# Nanobody design against Halomonas cytochrome C

This site on Halomonas cytochrome C poses a problem of mixed chemistry. Hydrophobic side chains, many of them on loops, lie alongside exposed backbone and acidic residues, so a binder has to cover nonpolar surface without leaving buried polar groups unpaired.

Target sequence: MKQLITFPLITALPLMAALPASADGESLYQQNCSACHMVDGSGIQGAFPALTDSDFVAGDLEDLIRVVAYGRAGMPSFGEELASTELAEILGYIRETFNDTDTDLSASDIERLKVTATAKMGREE

Starting nanobody, a VHH of 122 residues: EVQLLESGGGEVQPGGSLRLSCAASGFTSSPDFMSWYRQAPGKQREWVSVILADGSTYYAESVKGRFTISRDNAKNTLYLQMSSLRAEDTAVYYCTSVHFGRGGRGRTKQYWGQGTLVTVKP

Predicted structure:
């Protein structure tokens, strides 16, 4: 009578839960924006404006969303190609990281601001 | 399928010159711009130069006056003429092309080559 003993064990292997690799603002910025504006937001003087130290980027969200969602000369529109959750993450990232501007922006804020930006564009005819 | 193939890398003495080429194939639309990047061992990849569809060219400060980007549209080939090479120019050089979505919409596509090694030896 002597069993080998020792059982341990329940072992929870530590599952390294891979957090979903991100759809966070930094990754979305790198996938969608950094080819023009550079990883550090510095842009290319004369070709693609800097996003760092930018009063426009740090300023009115409705104006920023109008440019990003609907585009302008030399910049494609992203409003149909990116989900409102993705736009919220990107815009939060560029305002916080490149302009030190605290930004609390949700997908529903993006949807609302896209609508108000369009109404503003119509009134300026 | 878009493919970018760099060539022309090699070993060169300080002050020497090299010309890199990037042969492109499989474009379904003209690129909105093409660029050169480089990555030195143990460092992050950095932008070197860009040429836009209208022919405008721009350069990183570290290479201005020494490097010249150009493109031959008939051959779908991008070039980087490098002169006055320095040890800090030692890197793998990458060609890239950027294509906006149809109608100027987002989800920009960027394609990368495999790279060509440039070594500037003392």
């Amino acid at each position: 009578m002597k069993q080998l003993i020792t059982f341990p064990l329940i072992t929870a292997l530590p599952l390294m839960a891979a957090l979903p690799a991100s759809a966070d603002g930094e990754s979305l910025y790198q996938q969608n924006c950094s080819a023009c504006h550079m990883v550090d937001g510095s842009g290319i003087q004369g070709a693609f404006p800097a996003l760092t130290d930018s009063d426009f980027v740090a300023g009115d969200l409705e104006d920023l969303i109008r440019v990003v969602a609907y585009g302008r000369a030399g910049m494609p529109s992203f409003g149909e190609e990116l989900a409102s959750t993705e736009l919220a993450e990107i815009l939060g990232y560029i305002r916080e990281t490149f302009n030190d501007t605290d930004t609390d922006l949700s997908a529903s804020d993006i949807e609302r601001l896209k609508v108000t930006a369009t109404a503003k564009m119509g009134r300026e005819e | 399928e878009v493919q970018l193939l760099e060539s022309g890398g090699g070993e060169v003495q300080p002050g020497g010159s090299l010309r890199l080429s990037c042969a492109a194939s499989g474009f379904t639309s003209s690129p909105d711009f093409m660029s050169w990047y480089r990555q030195a061992p143990g460092k992050q990849r950095e932008w070197v130069s860009v040429i836009l569809a209208d022919g405008s060219t721009y350069y990183a400060e570290s290479v201005k006056g020494r490097f010249t980007i150009s493109r031959d549209n008939a051959k779908n080939t991008l070039y980087l003429q490098m002169s006055s090479l320095r040890a800090e120019d030692t890197a793998v050089y990458y060609c890239t092309s950027v294509h906006f979505g149809r109608g100027g919409r987002g989800r920009t596509k960027q394609y990368w080559g495999q790279g060509t090694l440039v070594t500037v030896k003392p």

The structures and all effects on binding were computed predictions, not measurements. Numbering is sequential along each chain and follows no antibody scheme.

In the starting model, the binder's F33 in CDR1, W47 in the framework, and L52 and Y58 in CDR2 covered target residues between A35 and F48. CDR3 added packing through V98 and F100, then ran past target S77 toward a group of glutamates. Each mutant was made from, and compared with, the best design so far, called the reference.

## CDR1 and the CDR3 loop

The first mutant combined F to E at position 33, G to A at position 106 and R to H at position 107. F33 had packed against target A35, C36 and F48, G106 had shared a backbone hydrogen bond with target S77, and R107 had engaged target E81, L82 and E86. The mutant ranked far worse. It could not be placed reliably on the target. A charge facing nonpolar surface was a plausible cause, but the mutations could not be judged separately.

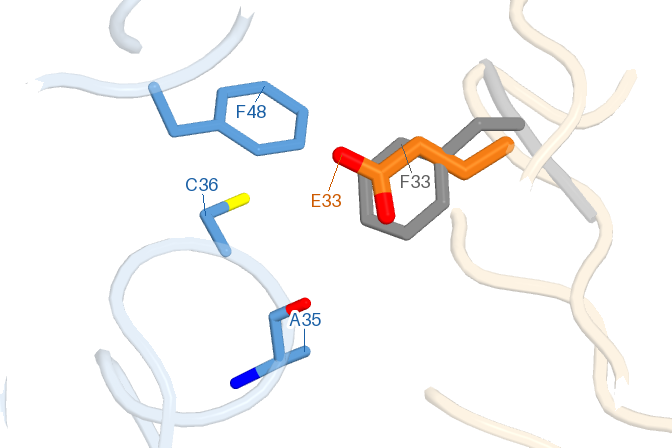
F to E at position 33, overlaid on the reference pose, with the old side chain gray, the new one orange, and target A35, C36 and F48 blue. Dashes in these pictures mark polar contacts in a single prediction; the text counts only contacts that most of the models share.

R to P at position 102 replaced a CDR3 arginine that had no consistent contact with the target. This mutant was predicted to bind better and became the reference. The proline found no lasting partner either, so contacts did not explain the gain. Its ring restricts backbone rotation and may have steadied a useful loop shape.

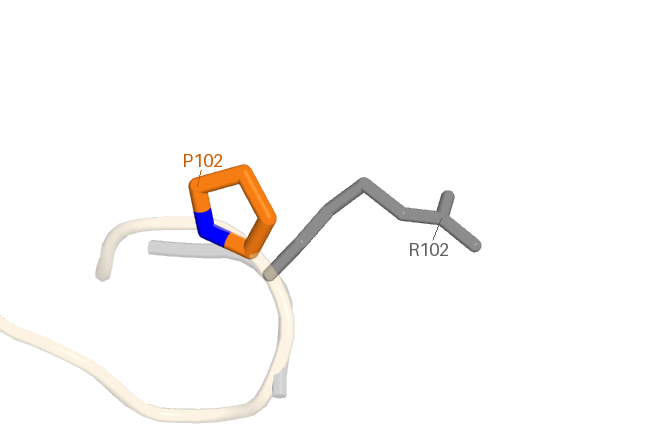
R to P at position 102, with no target residue near enough to be drawn.

## CDR2 and the target loop around G46

Y to D at position 58 removed a ring that lay against target I44, G46 and A47, from a residue that also hydrogen-bonded to the G46 backbone. Predicted binding was far worse, and no dependable pose emerged. Aspartate was probably too short to cover this loop, and its charge would be costly to remove from water.

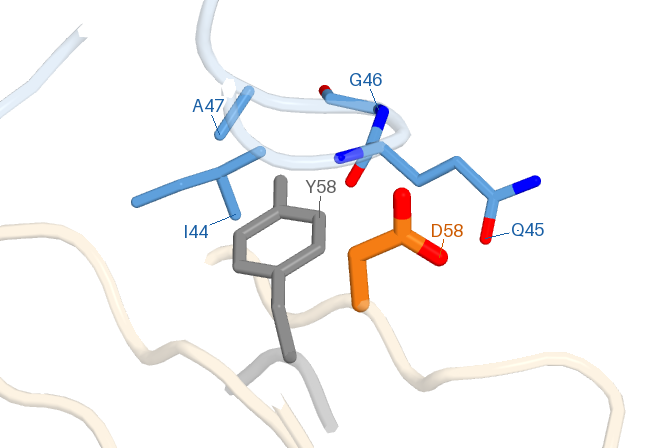
Y to D at position 58, beside target I44, Q45, G46 and A47.

## The acidic edge and the F48 patch

In CDR3, R to P at position 105 replaced a side chain that formed a salt bridge with target E80 and rested against E81. The result ranked far worse. The proline only grazed target E81, binder G104 and G106 lost their backbone bonds to target S77, and binder L52 came away from target F48. Such widespread losses suggested a distorted loop in addition to the missing charge.

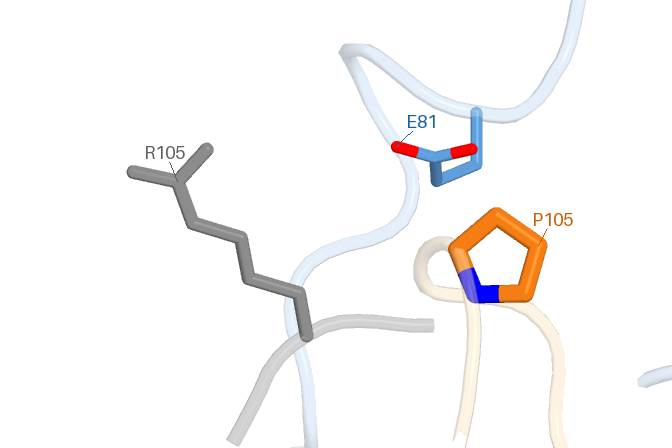
R to P at position 105 near target E81, with the reference binder overlaid on the new pose.

F to D at position 33 altered the CDR1 residue that sat against target C36 and F48 in this reference. The mutant was predicted to bind far worse. Aspartate scarcely reached either partner, although binder Q110 gained packing against target A35. A small, charged group was probably a poor substitute for a broad hydrophobic ring on this patch.

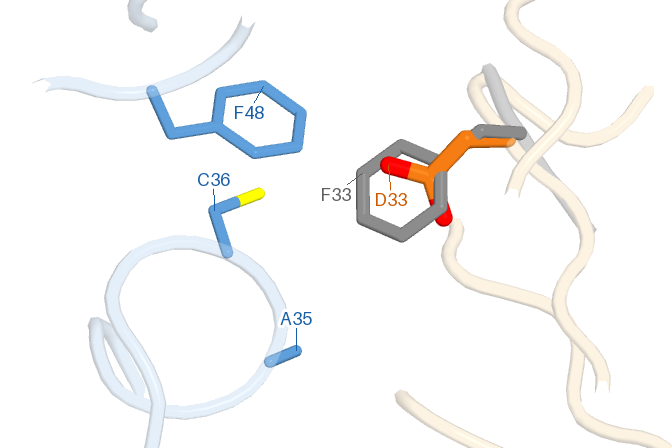
F to D at position 33, with target A35, C36 and F48.

## CDR2 and CDR3 across the site

The next mutant carried Y to I at position 58, R to N at position 105 and G to H at position 106. The old residues had contacted the target's G46 loop, E80 and E81, and S77, respectively. It ranked far worse, and its position on the target was uncertain. Disturbing two binder loops at once may have left too little to hold the pose.

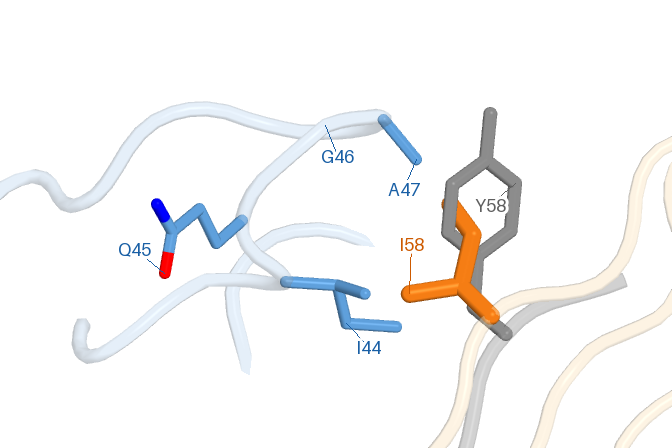
Y to I at position 58, facing target I44, Q45, G46 and A47.

Three neighbors changed together: R to L at position 105, G to N at position 106 and R to S at position 107. They had supplied salt bridges to target E80 and E86 and a backbone bond to target S77. Binding was predicted to be far worse, with no trustworthy pose to inspect. Either lost positive charge beside the glutamates or an altered loop shape could have contributed.

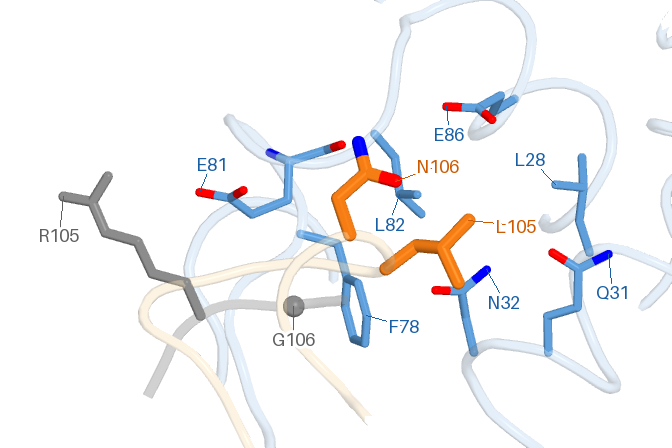
G to N at position 106 and R to L at position 105, overlaid on the reference pose, with target residues including F78, E81, L82 and E86.

Another mutant joined L to V at position 52, F to W at position 100 and R to N at position 107. L52 had touched target F48, F100 had covered target C36 and P76, and R107 had reached target E81, L82 and E86. This combination ranked far worse. The shorter valine lost steady contact, tryptophan lay on target G74 and P76 but left C36, and asparagine met only target E81. Several losses may have added up.

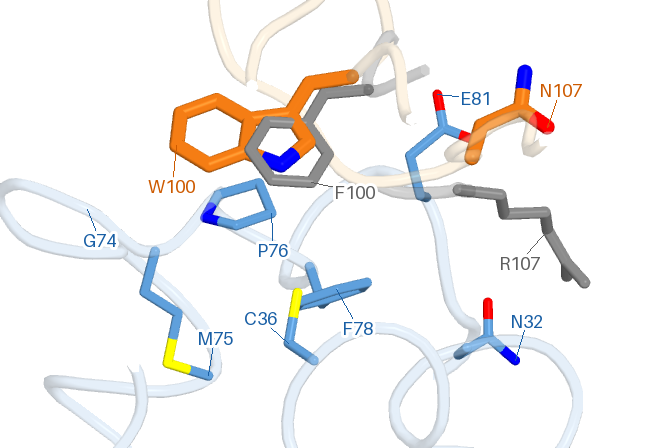
R to N at position 107 and F to W at position 100, with target residues including C36, G74, P76 and E81.

Y to H at position 58 came with G to S at position 104 and Q to F at position 110. Previously, Y58 had covered the target's G46 loop, G104 had bonded to the backbone of target S77, and Q110 had brushed target A35. The mutant was predicted to bind far worse and gave no reliable pose. Histidine's smaller, more polar ring might have fitted the loop poorly, though its effect was not isolated.

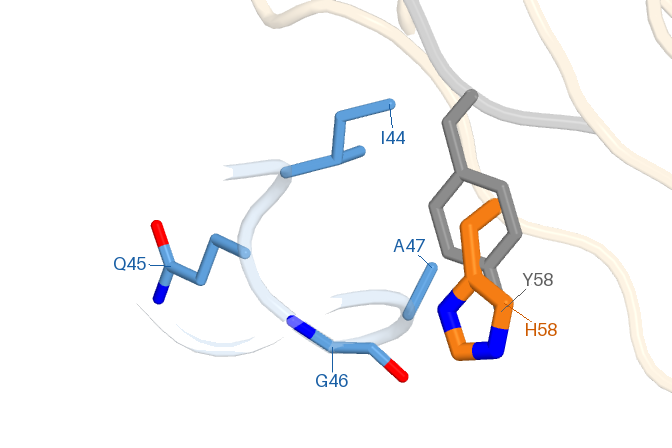
Y to H at position 58, alongside target I44, Q45, G46 and A47.

G to R at position 106, made alone, put a long side chain on a residue whose backbone paired with target S77. It ranked far worse than the reference. That hydrogen bond disappeared, the arginine made only glancing contact with target E81, and binder R107 left target L82. This arrangement of the loop apparently accommodated arginine poorly, despite the acidic surroundings.

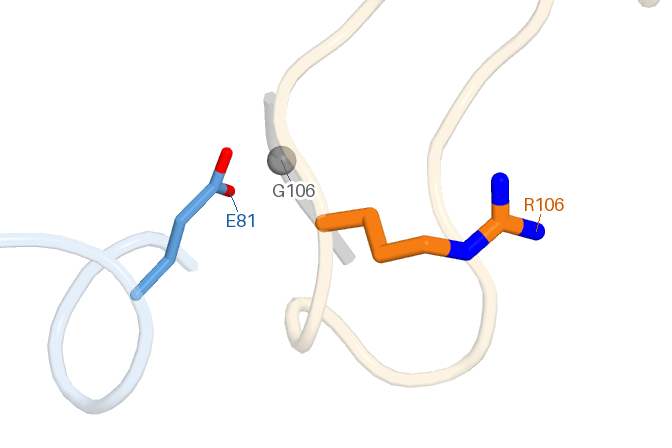
G to R at position 106 near target E81, with the reference binder overlaid on the new pose.

## The surface from F48 to F78

F to E at position 33, L to R at position 52 and F to L at position 100 changed residues that together covered target C36, F48 and P76. The prediction was for far worse binding, and the complex could not be modelled with confidence. Placing two charged groups by target F48 was a likely liability, but the change at position 100 could also have mattered.

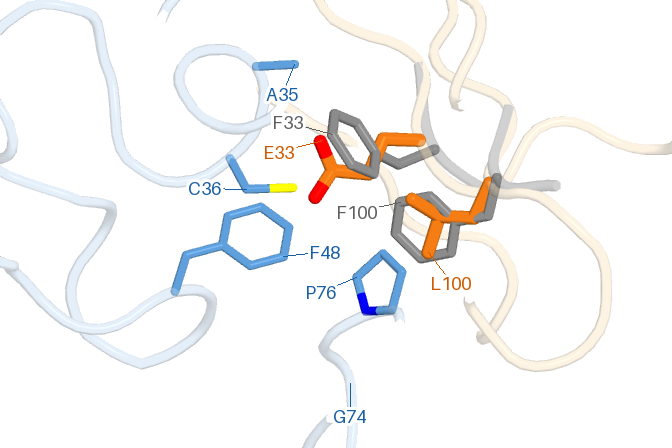
F to L at position 100 and F to E at position 33, overlaid on the reference pose, with target A35, C36, F48, G74 and P76.

L to F at position 52 was combined with R to P at position 107 and T to V at position 108. L52 had met target F48, R107 had engaged target E81, L82 and E86, and T108 had skimmed target Q31, N32, P76 and F78. The mutant ranked about the same and was not carried forward. F52 covered target A47 and F48, V108 packed against target F78, and P107 touched only target E81. Binder R105 also gained a salt bridge to E81, and Q110 settled against target A35. These gains may have offset the arginine's lost contacts.

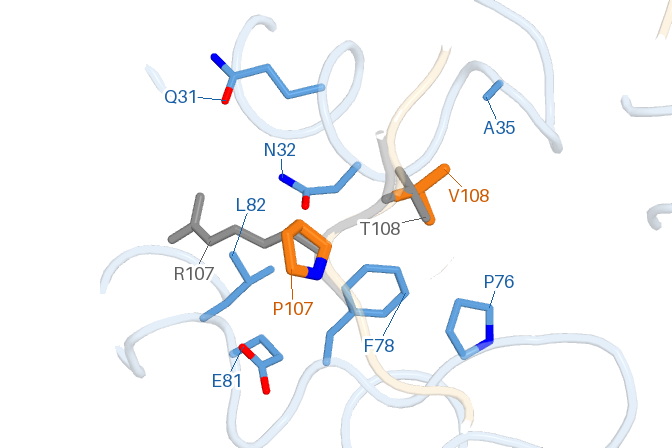
R to P at position 107 and T to V at position 108, with target residues including P76, F78, E81 and L82.

F to L at position 100 was then made alone, replacing the ring that spanned target C36 and P76. Predicted binding was worse. Leucine kept the contact with P76 but not with C36, suggesting that this position needed suitable reach and shape as well as hydrophobicity.

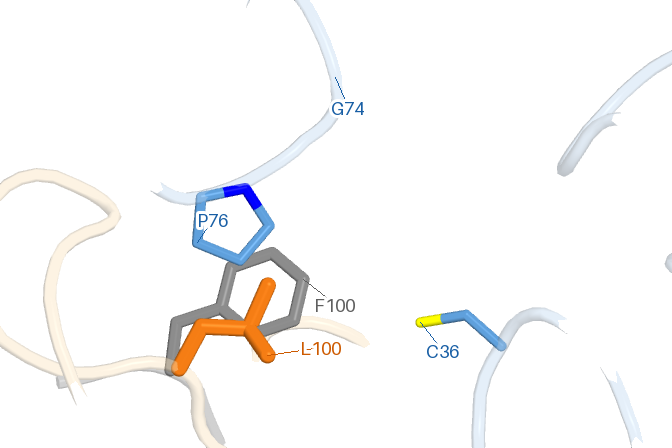
F to L at position 100, with target C36, G74 and P76.

## CDR3 along the target loop around S77

A further mutant carried G to R at position 104, G to P at position 106 and T to V at position 108. Both glycines had bonded to the backbone of target S77, while the threonine had only light contacts, including one with target F78. It ranked better and became the reference.

R104 hardly touched target E81, but P106 packed against target Q31 and V108 against target F78. The backbone of binder G103 gained a bond to E81, while binder R107 reached target P76 and bonded through its backbone to target N32. In exchange, R107 left target L82 and the E81 backbone, R105 lost its salt bridge to target E80, and the glycines' bonds were gone. The loop seemed to have found a different fit, for which no single mutation could be credited.

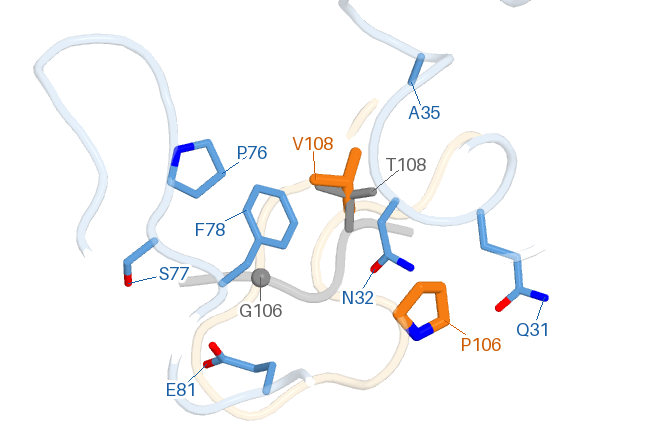
T to V at position 108 and G to P at position 106, with target residues including Q31, N32, S77 and F78.

F to W at position 100, P to R at position 102 and G to W at position 103 followed. F100 had lain on target C36 and P76, P102 had grazed target E81, and the G103 backbone had bonded to that glutamate. This mutant was predicted to bind worse. W100 retained only P76, and neither R102 nor W103 held a steady contact. Binder P106 also lost target Q31, and R107 lost its contacts with target N32 and P76. Added bulk or the loss of proline's restraint may have unsettled the loop.

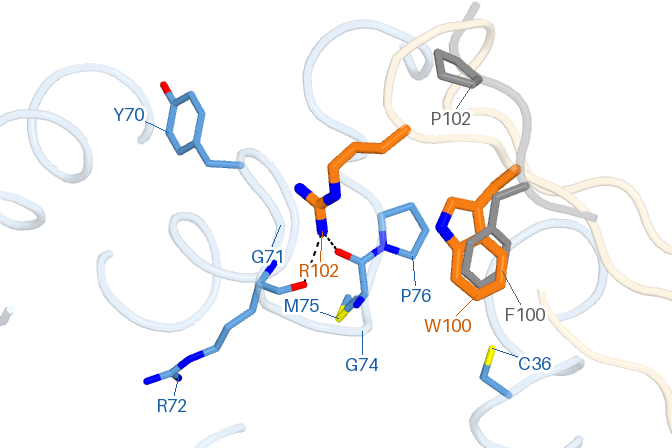
F to W at position 100 and P to R at position 102, with target residues including C36, G74, M75 and P76.

## CDR1 against C36 and F48

F to L at position 33 exchanged the ring on target C36 and F48 for a smaller hydrophobic group. The mutant ranked worse. Leucine held only F48, while binder V108 gained target N32 and P106 lost target Q31. As at position 100, leucine seemed unable to span both of phenylalanine's partners.

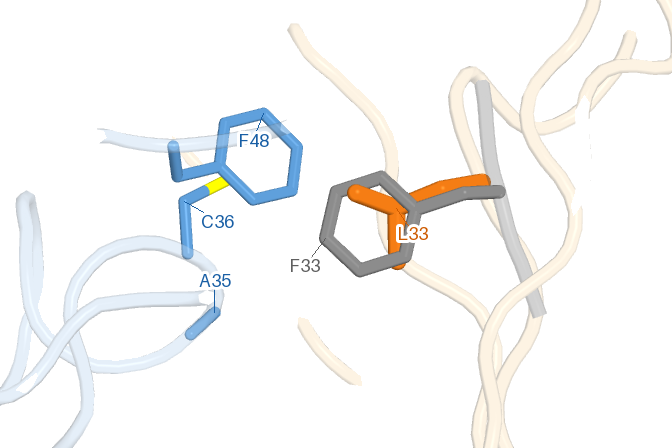
F to L at position 33, next to target A35, C36 and F48.

## The interface as a whole

The best design carried R to P at position 102, G to R at position 104, G to P at position 106 and T to V at position 108. It ranked far better than the start, and its interface was predicted with moderate confidence.

Final sequence: EVQLLESGGGEVQPGGSLRLSCAASGFTSSPDFMSWYRQAPGKQREWVSVILADGSTYYAESVKGRFTISRDNAKNTLYLQMSSLRAEDTAVYYCTSVHFGPGRRPRVKQYWGQGTLVTVKP

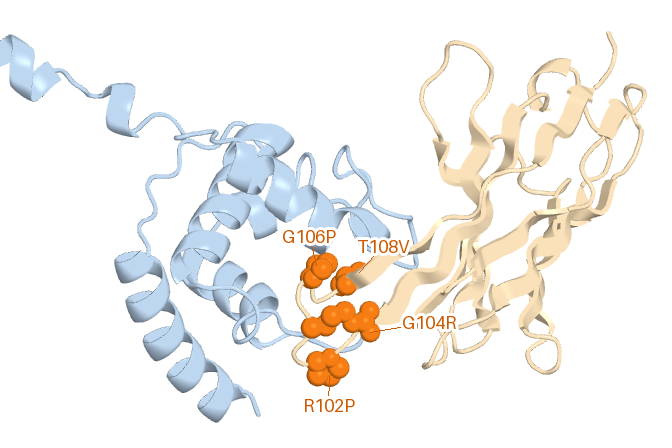
The final complex, with the target pale blue, the binder pale orange and side chains that differ from the start shown as orange spheres.

The predictions favored three aromatic anchors on the binder: F33 against target C36 and F48, F100 against target C36 and P76, and Y58 packing and hydrogen-bonding along the target's G46 loop. Hydrophobic binder residues W47, V50, L52 and V98 accompanied them, although none was tested alone. In CDR3, the predictions favored proline at position 102 and the combination of R104, P106 and V108, with R105 and R107 retained beside target E81. Loop fit appeared to matter more than any particular salt bridge.

The predictions argued against acidic residues at binder positions 33 and 58, and against leucine in place of either anchoring phenylalanine. Tryptophan at position 100 lost target C36 in both mutants that carried it. Proline at position 105 and arginine at position 106 were each strongly disfavored in the glycine-rich loop, so neither rigidity nor positive charge was a general route to better predicted binding.